# A nanobody against a bacterial nucleotidyl transferase domain protein

The target was a bacterial polymerase nucleotidyl transferase domain-containing protein.

Target sequence: MTPLDQYSRIINDLCEKHKVKRLYAFGSVLTDKFSETSDIDFMVDFDSIDLQQYADNYFSLKFALEETLHRRVDLLEERALKNPFFKKAVEGQRRLIYGS

Starting nanobody (VHH), numbered sequentially rather than by an antibody scheme: EVQLVESGGGLVQPGGSLRLSCAASGFTSGRSVDSWVRQAPGKGLEWIGRIDDEGNTKYNPSLKSLVTISRDNSKNTLYLQMNSLRAEDTATYYCAKFIFYDDDDSGFLVEEYWGQGTTVTVSS

Here is the predicted structure of the unmutated complex.
Amino acid sequence: MTPLDQYSRIINDLCEKHKVKRLYAFGSVLTDKFSETSDIDFMVDFDSIDLQQYADNYFSLKFALEETLHRRVDLLEERALKNPFFKKAVEGQRRLIYGS
Amino acid sequence: EVQLVESGGGLVQPGGSLRLSCAASGFTSGRSVDSWVRQAPGKGLEWIGRIDDEGNTKYNPSLKSLVTISRDNSKNTLYLQMNSLRAEDTATYYCAKFIFYDDDDSGFLVEEYWGQGTTVTVSS
């Protein structure tokens, strides 16, 4: 029951187009504190793609999600998280949106 | 720590040209992808293009004929050449750097860095 549920088909199509292996939501979008001014936090893991395709997929996905959801999107790369305590905390409070 | 500083913005007349610079500290040319992104007033972010660690470029198709991305590794500086500027090119222009590291478990790790932006105004 998130604000994202009404966009699930569009989000799935975007993930398929951009070679997303898994997409998670986390942060305020999963809570009662989410508001009209809140950013939406996603964590993404891309399928096996080369370096040239990575930036293309990252920016295209980020901007397409922002256009679809009508707000700023923070798109965190699961592989770019350096702080193990933050990574563990997010892994415990995230919801799978796409993939398995 | 990598820091990125854009410069070269300003006021330019329609039809004019401008070259933006993005100076990087701590830059490594071996495993990175550098990108330009812009945001017009009241609009969302728009990807302009990128250059990879081998010098290969790719551009937003709607901007392809107007822009050229290059990099000077001796100065650790990324460039965006813009020609035939129009009023709709008025925006804040940002550079971004993705740095890739090998990782035994997932293939590679990614760090991303963004500059503060430089503003271009195209007006007569």

All structures and effects on binding below were computed, so they are plausible predictions rather than measurements.

## CDR3 and CDR1 at the target's helix and loop

Once F98M was made in CDR3, the binder was predicted to grip the target more tightly than the starting sequence did. The start had no reliable placement on the target, whereas binder Met98 settled against Tyr54, Ala55, Tyr58 and Phe59 on a target helix. A flexible, nonpolar side chain suits such an aromatic patch, although without earlier contacts to compare, its advantage over phenylalanine went unexplained. This became the working design.

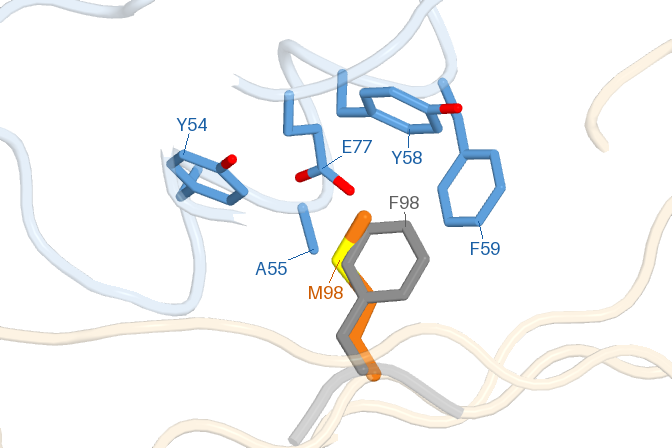
F98M, with the old side chain in gray, the new one in orange and target Tyr54, Ala55, Tyr58 and Phe59 in blue. These views use one predicted model apiece and draw its polar contacts as dashes; the description keeps to bonds found in a majority of the models.

In the next design, R31N+V110I sharply lowered predicted binding. Binder Arg31, in CDR1, had rested on target Leu51. Binder Val110 had lain against target Tyr54, Glu77 and Arg79, its backbone hydrogen-bonded to that of Arg79 and Leu81. The new complex could not be modelled with confidence. The larger isoleucine may have disturbed the backbone pairing, but either substitution could have been responsible.

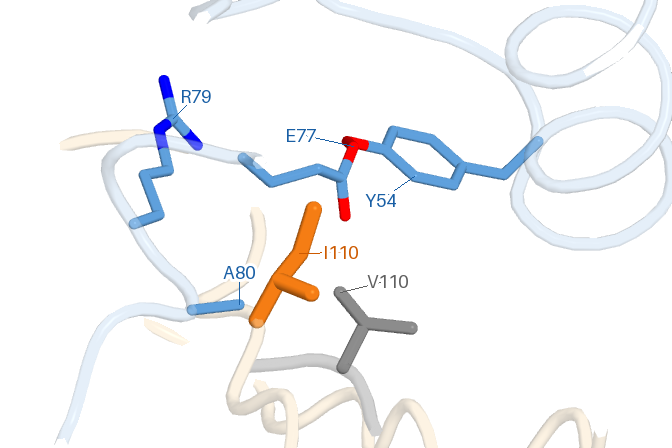
V110I beside target Tyr54, Glu77, Arg79 and Ala80.

Carrying R31F+E111V, the binder formed a far weaker modelled interaction than the working design. Binder Arg31 had touched target Leu51, and binder Glu111 target Leu81. Nonpolar replacements might seem natural partners for leucines, yet no convincing binding arrangement remained. The old contacts did not explain the loss.

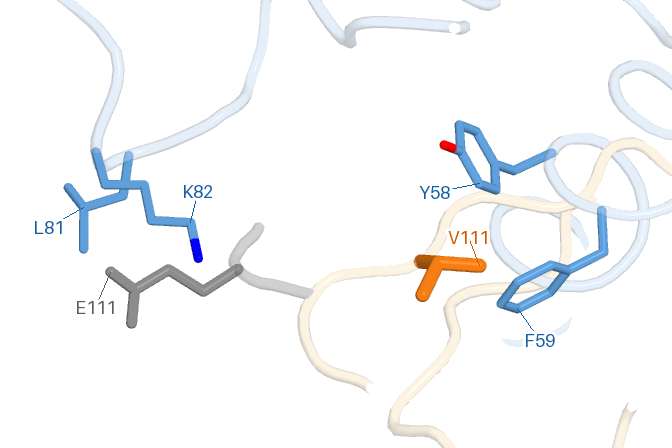
E111V, laid onto the earlier design's pose, with target Tyr58, Phe59, Leu81 and Lys82.

M98F+E112M improved predicted affinity for the target. The restored binder Phe98 met the same helix residues as Met98 had. Binder Glu112 had hydrogen-bonded to target Tyr58 but sat near the like charge of target Glu77, whereas Met112 lay against Tyr58 and Phe59. Elsewhere, binder Val37 reached target Phe59 and binder Glu111 formed a salt bridge with target Lys82, while binder Arg31, Tyr101 and Leu109 lost their respective contacts with target Leu51, Leu81 and Arg79.

This became the working design. It differed from the start only by E112M, so the gain over the start belonged to that substitution, probably because it removed a charge repulsion and offered nonpolar surface to the target's rings.

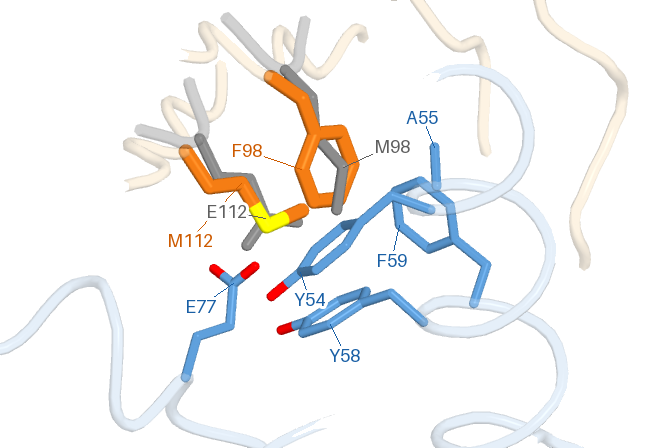
M98F+E112M among target Tyr54, Ala55, Tyr58, Phe59 and Glu77.

Once D52T+F98V was made, the binder was expected to hold the target far more loosely than the working design. Binder Asp52, in CDR2, had only grazed target Gln52, while binder Phe98 had covered the helix patch from Tyr54 to Phe59. The variant had no dependable bound structure. Short, branched valine plausibly could not fill a space that both methionine and phenylalanine reached, though D52T may have contributed.

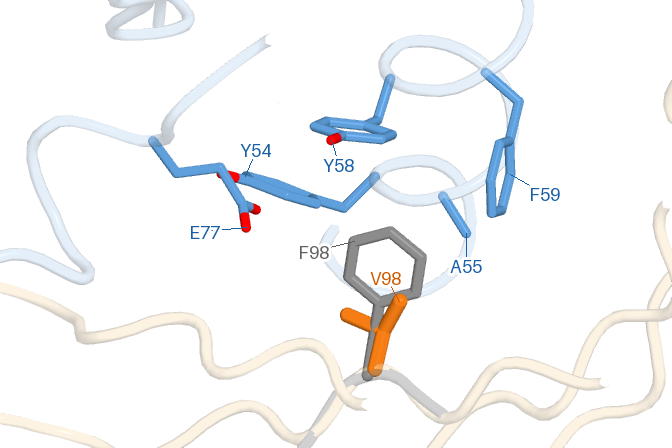
F98V, laid onto the earlier design's pose, with target Tyr54, Ala55, Tyr58 and Phe59.

## CDR3 around target Arg79, and CDR2 around target Asp56

Here D53Q+F108A greatly reduced computed binding. Binder Asp53 had made no lasting contact, but binder Phe108 had nestled against target Leu51, Tyr54 and Arg79, with a hydrogen bond from its backbone to Arg79. After the change, the binder could not be placed reliably. Losing the ring seemed the likelier cause, since alanine leaves only a methyl group to cover that surface.

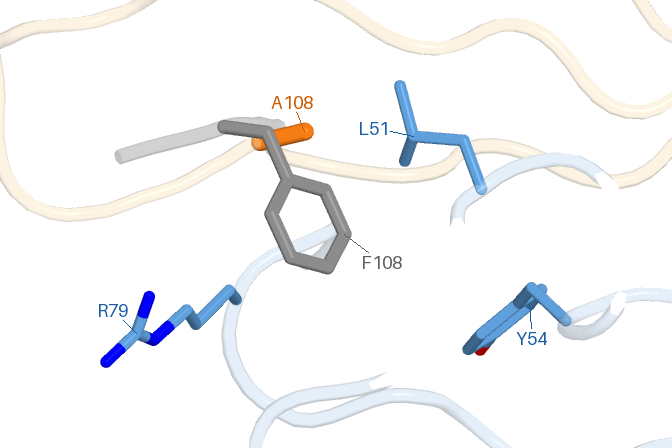
F108A beside target Leu51, Tyr54 and Arg79.

With F108W+M112I, the binder's predicted interaction was weaker than that of the working design. Binder Trp108 kept the contacts with target Tyr54 and Arg79 but lost Leu51, and binder Ile112 kept target Tyr58 but lost Phe59. New contacts from binder Arg31, Arg50 and Leu109, to target Leu51, Gln52 and Arg79 respectively, did not make up the difference. Both replacements were hydrophobic, which suggested that shape also mattered at one or both sites.

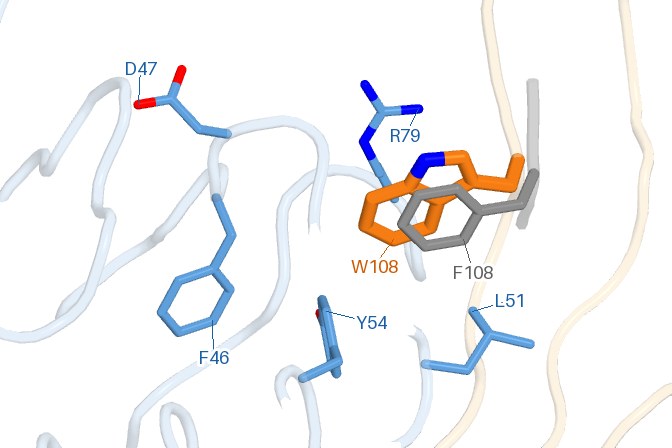
F108W with target Phe46, Asp47, Leu51, Tyr54 and Arg79.

The pair F108Y+V110I weakened modelled affinity. Binder Tyr108 still leaned on target Arg79 but gave up the backbone hydrogen bond and the contacts with Leu51 and Tyr54. Binder Ile110 retained target Tyr54 while losing Glu77 and Arg79. Although binder Trp47 gained a contact with target Asp56, the looser fit of CDR3 probably outweighed it.

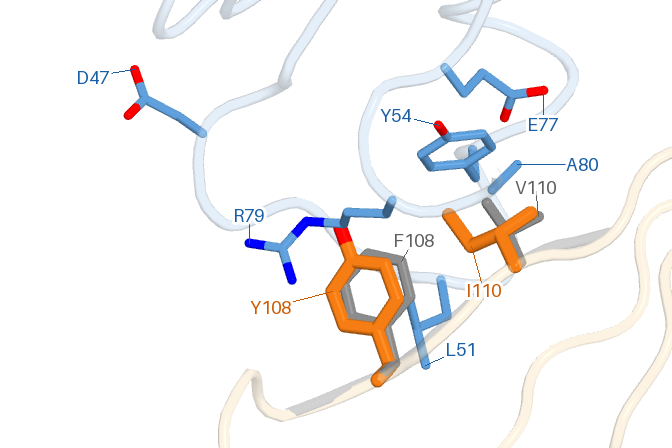
F108Y+V110I with target Leu51, Tyr54, Glu77 and Arg79.

Once E54R+F108Y was introduced, the predicted grip was looser than the working design's. Binder position 54 only brushed target Gln52, whether as glutamate or arginine. Binder Tyr108 kept its hold on target Arg79 and added a hydrogen bond to it, but again left Leu51 and Tyr54. Binder Trp47 and Lys58 gained packing against target Asp56, and binder Arg50 bonded to the backbone of target Gln52, while binder Val33 lost target Ala55. The tyrosine hydroxyl may have drawn the ring away from its nonpolar seat.

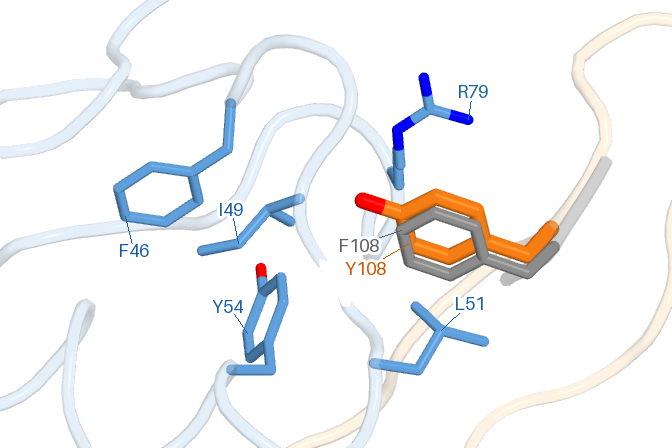
F108Y with target Phe46, Ile49, Leu51, Tyr54 and Arg79.

Here S106G, made alone, lowered predicted binding. The backbone of binder Ser106 had hydrogen-bonded to target Arg79, whereas Gly106 made no persistent contact. Glycine has the same backbone groups but much more freedom of movement, so serine probably helped by holding the loop in a shape that presented the bond.

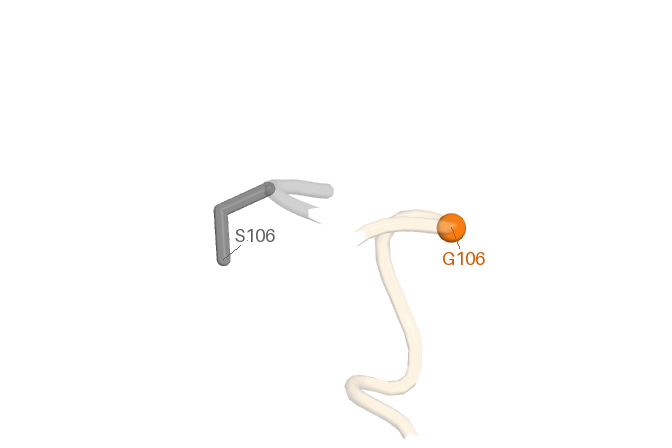
S106G, with the old binder laid onto the new pose and no target residue near enough to be drawn.

Carrying R50K+F108Q, the binder was computed to interact far more weakly than the working design. Binder Arg50 had formed a salt bridge with target Asp56, and binder Phe108 had occupied its seat by target Tyr54. No trustworthy complex emerged afterward. Lysine keeps the charge but lacks arginine's reach and hydrogen-bonding geometry, and glutamine replaces a ring with a polar amide, so either could have hurt.

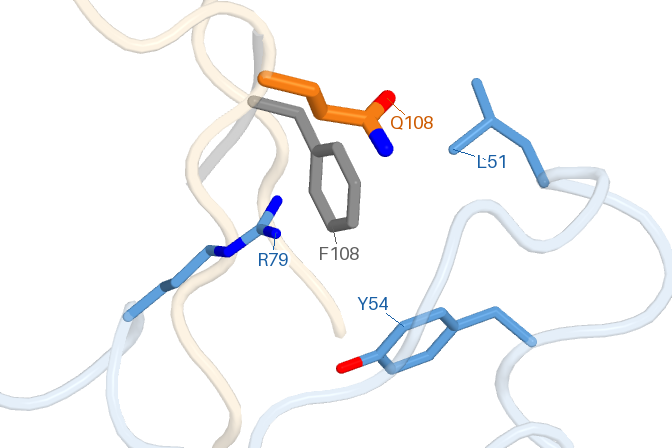
F108Q beside target Leu51, Tyr54 and Arg79.

K58H+F108Y severely weakened expected affinity. Binder Lys58 had also formed a salt bridge with target Asp56, and with both it and Phe108 replaced, the binder's position became uncertain. The earlier designs containing F108Y had suffered less, which cast suspicion on K58H or the combination. Histidine is shorter than lysine and mostly uncharged at neutral pH, making it a poorer partner for aspartate.

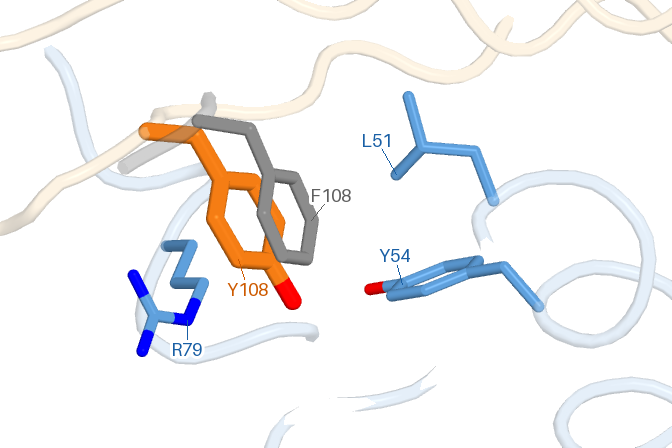
F108Y beside target Leu51, Tyr54 and Arg79.

## CDR3 along the target loop from Arg79 to Lys82

Once N56T+E111D was made, the binder was predicted to hold on more tightly than the working design. Binder Asn56 had lacked a steady partner, and Thr56 only skimmed target Gln52. Binder Asp111 gave up the glutamate's salt bridge to target Lys82, keeping just a light touch on Ala80 and Lys82. These local changes did not explain the gain. It may have come from a shift in seating, since binder Arg31 and Val33 now met target Leu51, and binder Arg50 met target Gln52. Both substitutions were carried forward.

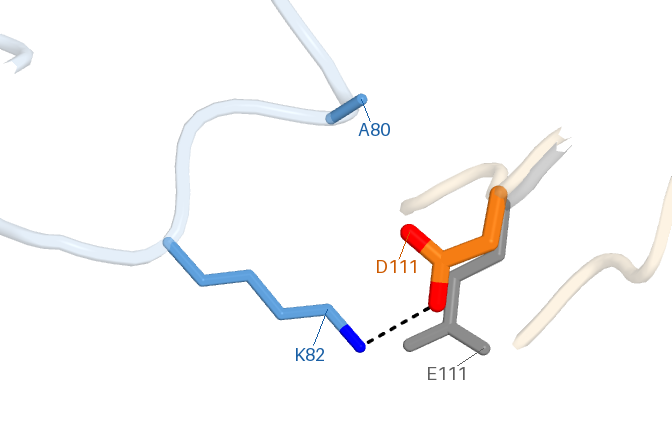
E111D next to target Ala80 and Lys82.

In the following design, S29F+M112L raised modelled binding. Binder position 29, in CDR1, had no stable target contact before or after. Binder Leu112 stayed on target Tyr58, lost Phe59 and gained a hydrogen bond from its backbone to target Lys82. Binder Gln39 also bonded to target Arg72, and binder Tyr101 returned to target Leu81. Leucine may have seated CDR3 better along the loop, although an indirect effect of Phe29 could not be excluded. Both joined the working design.

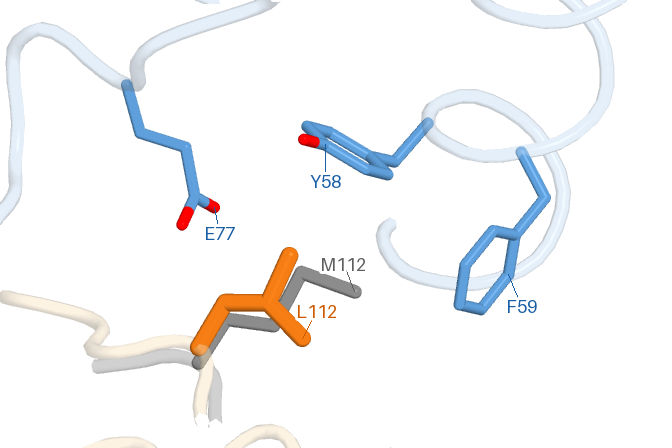
M112L with target Tyr58, Phe59 and Glu77.

Bearing F100Y+F108E, the binder formed a much weaker predicted interaction than the new working design. Binder Phe100 had pressed against target Leu51 and Tyr54, and binder Phe108 against Tyr54 and Arg79. The variant found no credible placement. Glutamate might in principle have paired with Arg79, but both substitutions added polarity where plain rings had sat, which probably suited this surface poorly.

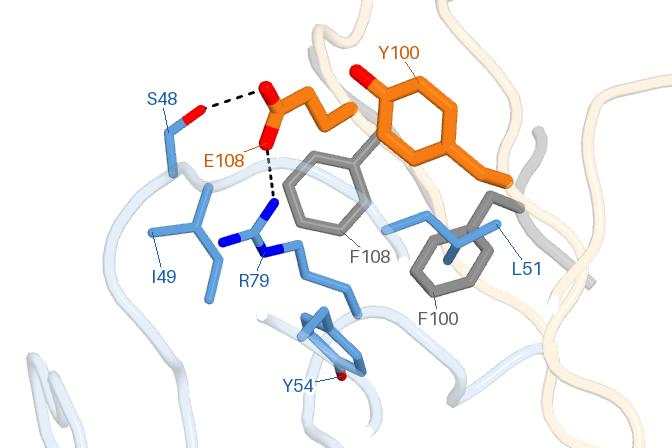
F100Y+F108E with target Ser48, Ile49, Leu51, Tyr54 and Arg79.

K58H+L109E greatly weakened predicted affinity. The salt bridge from binder Lys58 to target Asp56 dwindled to a faint touch from His58. Binder Leu109 had lain across target Arg79 and Leu81, whereas Glu109 hardly reached Arg79 and Lys82. Binder Gln39 lost target Arg72, binder Tyr101 lost target Leu81, and binder Val110 lost its backbone pairing with target Arg79. A negative charge near the basic loop apparently could not repay the lost packing and salt bridge, though the substitutions were not tested separately.

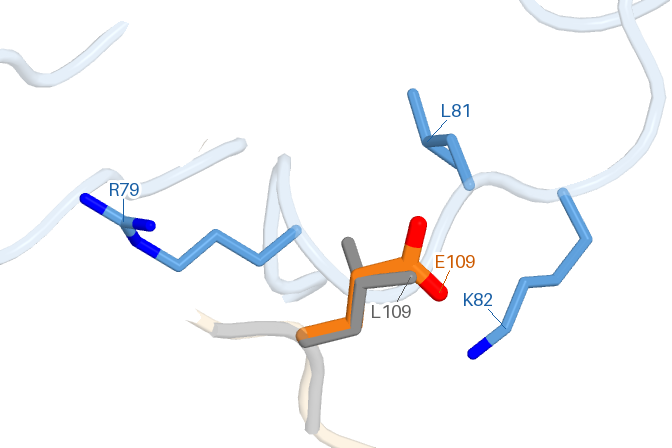
L109E beside target Arg79, Leu81 and Lys82.

## The interface as a whole

The best design carried S29F+N56T+E111D+E112L relative to the start, with position 98 back at phenylalanine. It was predicted to bind far better than the starting nanobody, and its interface was modelled with moderate confidence.

Final sequence: EVQLVESGGGLVQPGGSLRLSCAASGFTFGRSVDSWVRQAPGKGLEWIGRIDDEGTTKYNPSLKSLVTISRDNSKNTLYLQMNSLRAEDTATYYCAKFIFYDDDDSGFLVDLYWGQGTTVTVSS

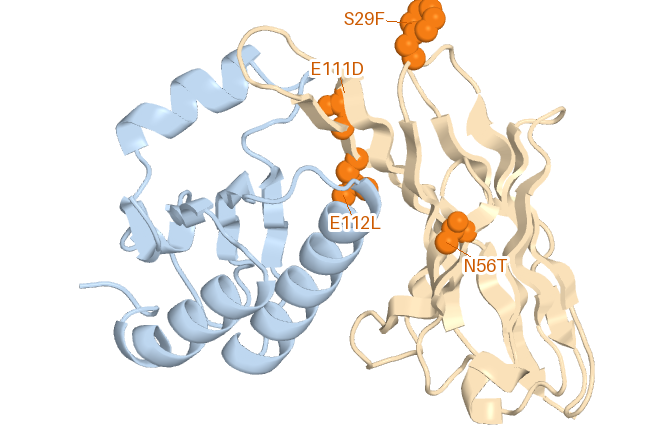
The final complex, with the target in pale blue, the binder in pale orange and side chains that differ from the start as orange spheres.

The predictions favored a nonpolar face against the target's helix. Binder Phe98 covered target Tyr54, Ala55, Tyr58 and Phe59, a role methionine could also fill, while binder Phe100 and Phe108 added rings against Tyr54. In the binder's framework, Val37, Leu45, Trp47 and Trp114 extended this face over target Phe59 and Phe63. The clearest preference was at binder position 112, for leucine or methionine rather than a glutamate near target Glu77.

Around that core, the favored designs kept binder Arg50 and Lys58 as positive partners for target Asp56. Along the target loop from Arg79 to Lys82, the best design used nonpolar Leu109 and backbone hydrogen bonds from Ser106, Val110 and Leu112, and its Asp111 now bonded to the backbone of target Leu81 and Lys82.

The predictions argued against glycine at binder position 106. They also disfavored every design that replaced Phe108, even with another aromatic residue, as well as those that shortened position 98 to valine, enlarged Val110, added polarity at 100 or 109, or replaced Arg31, Arg50 or Lys58. Apart from S106G, those substitutions came in pairs, so each warning about a single position remained an inference.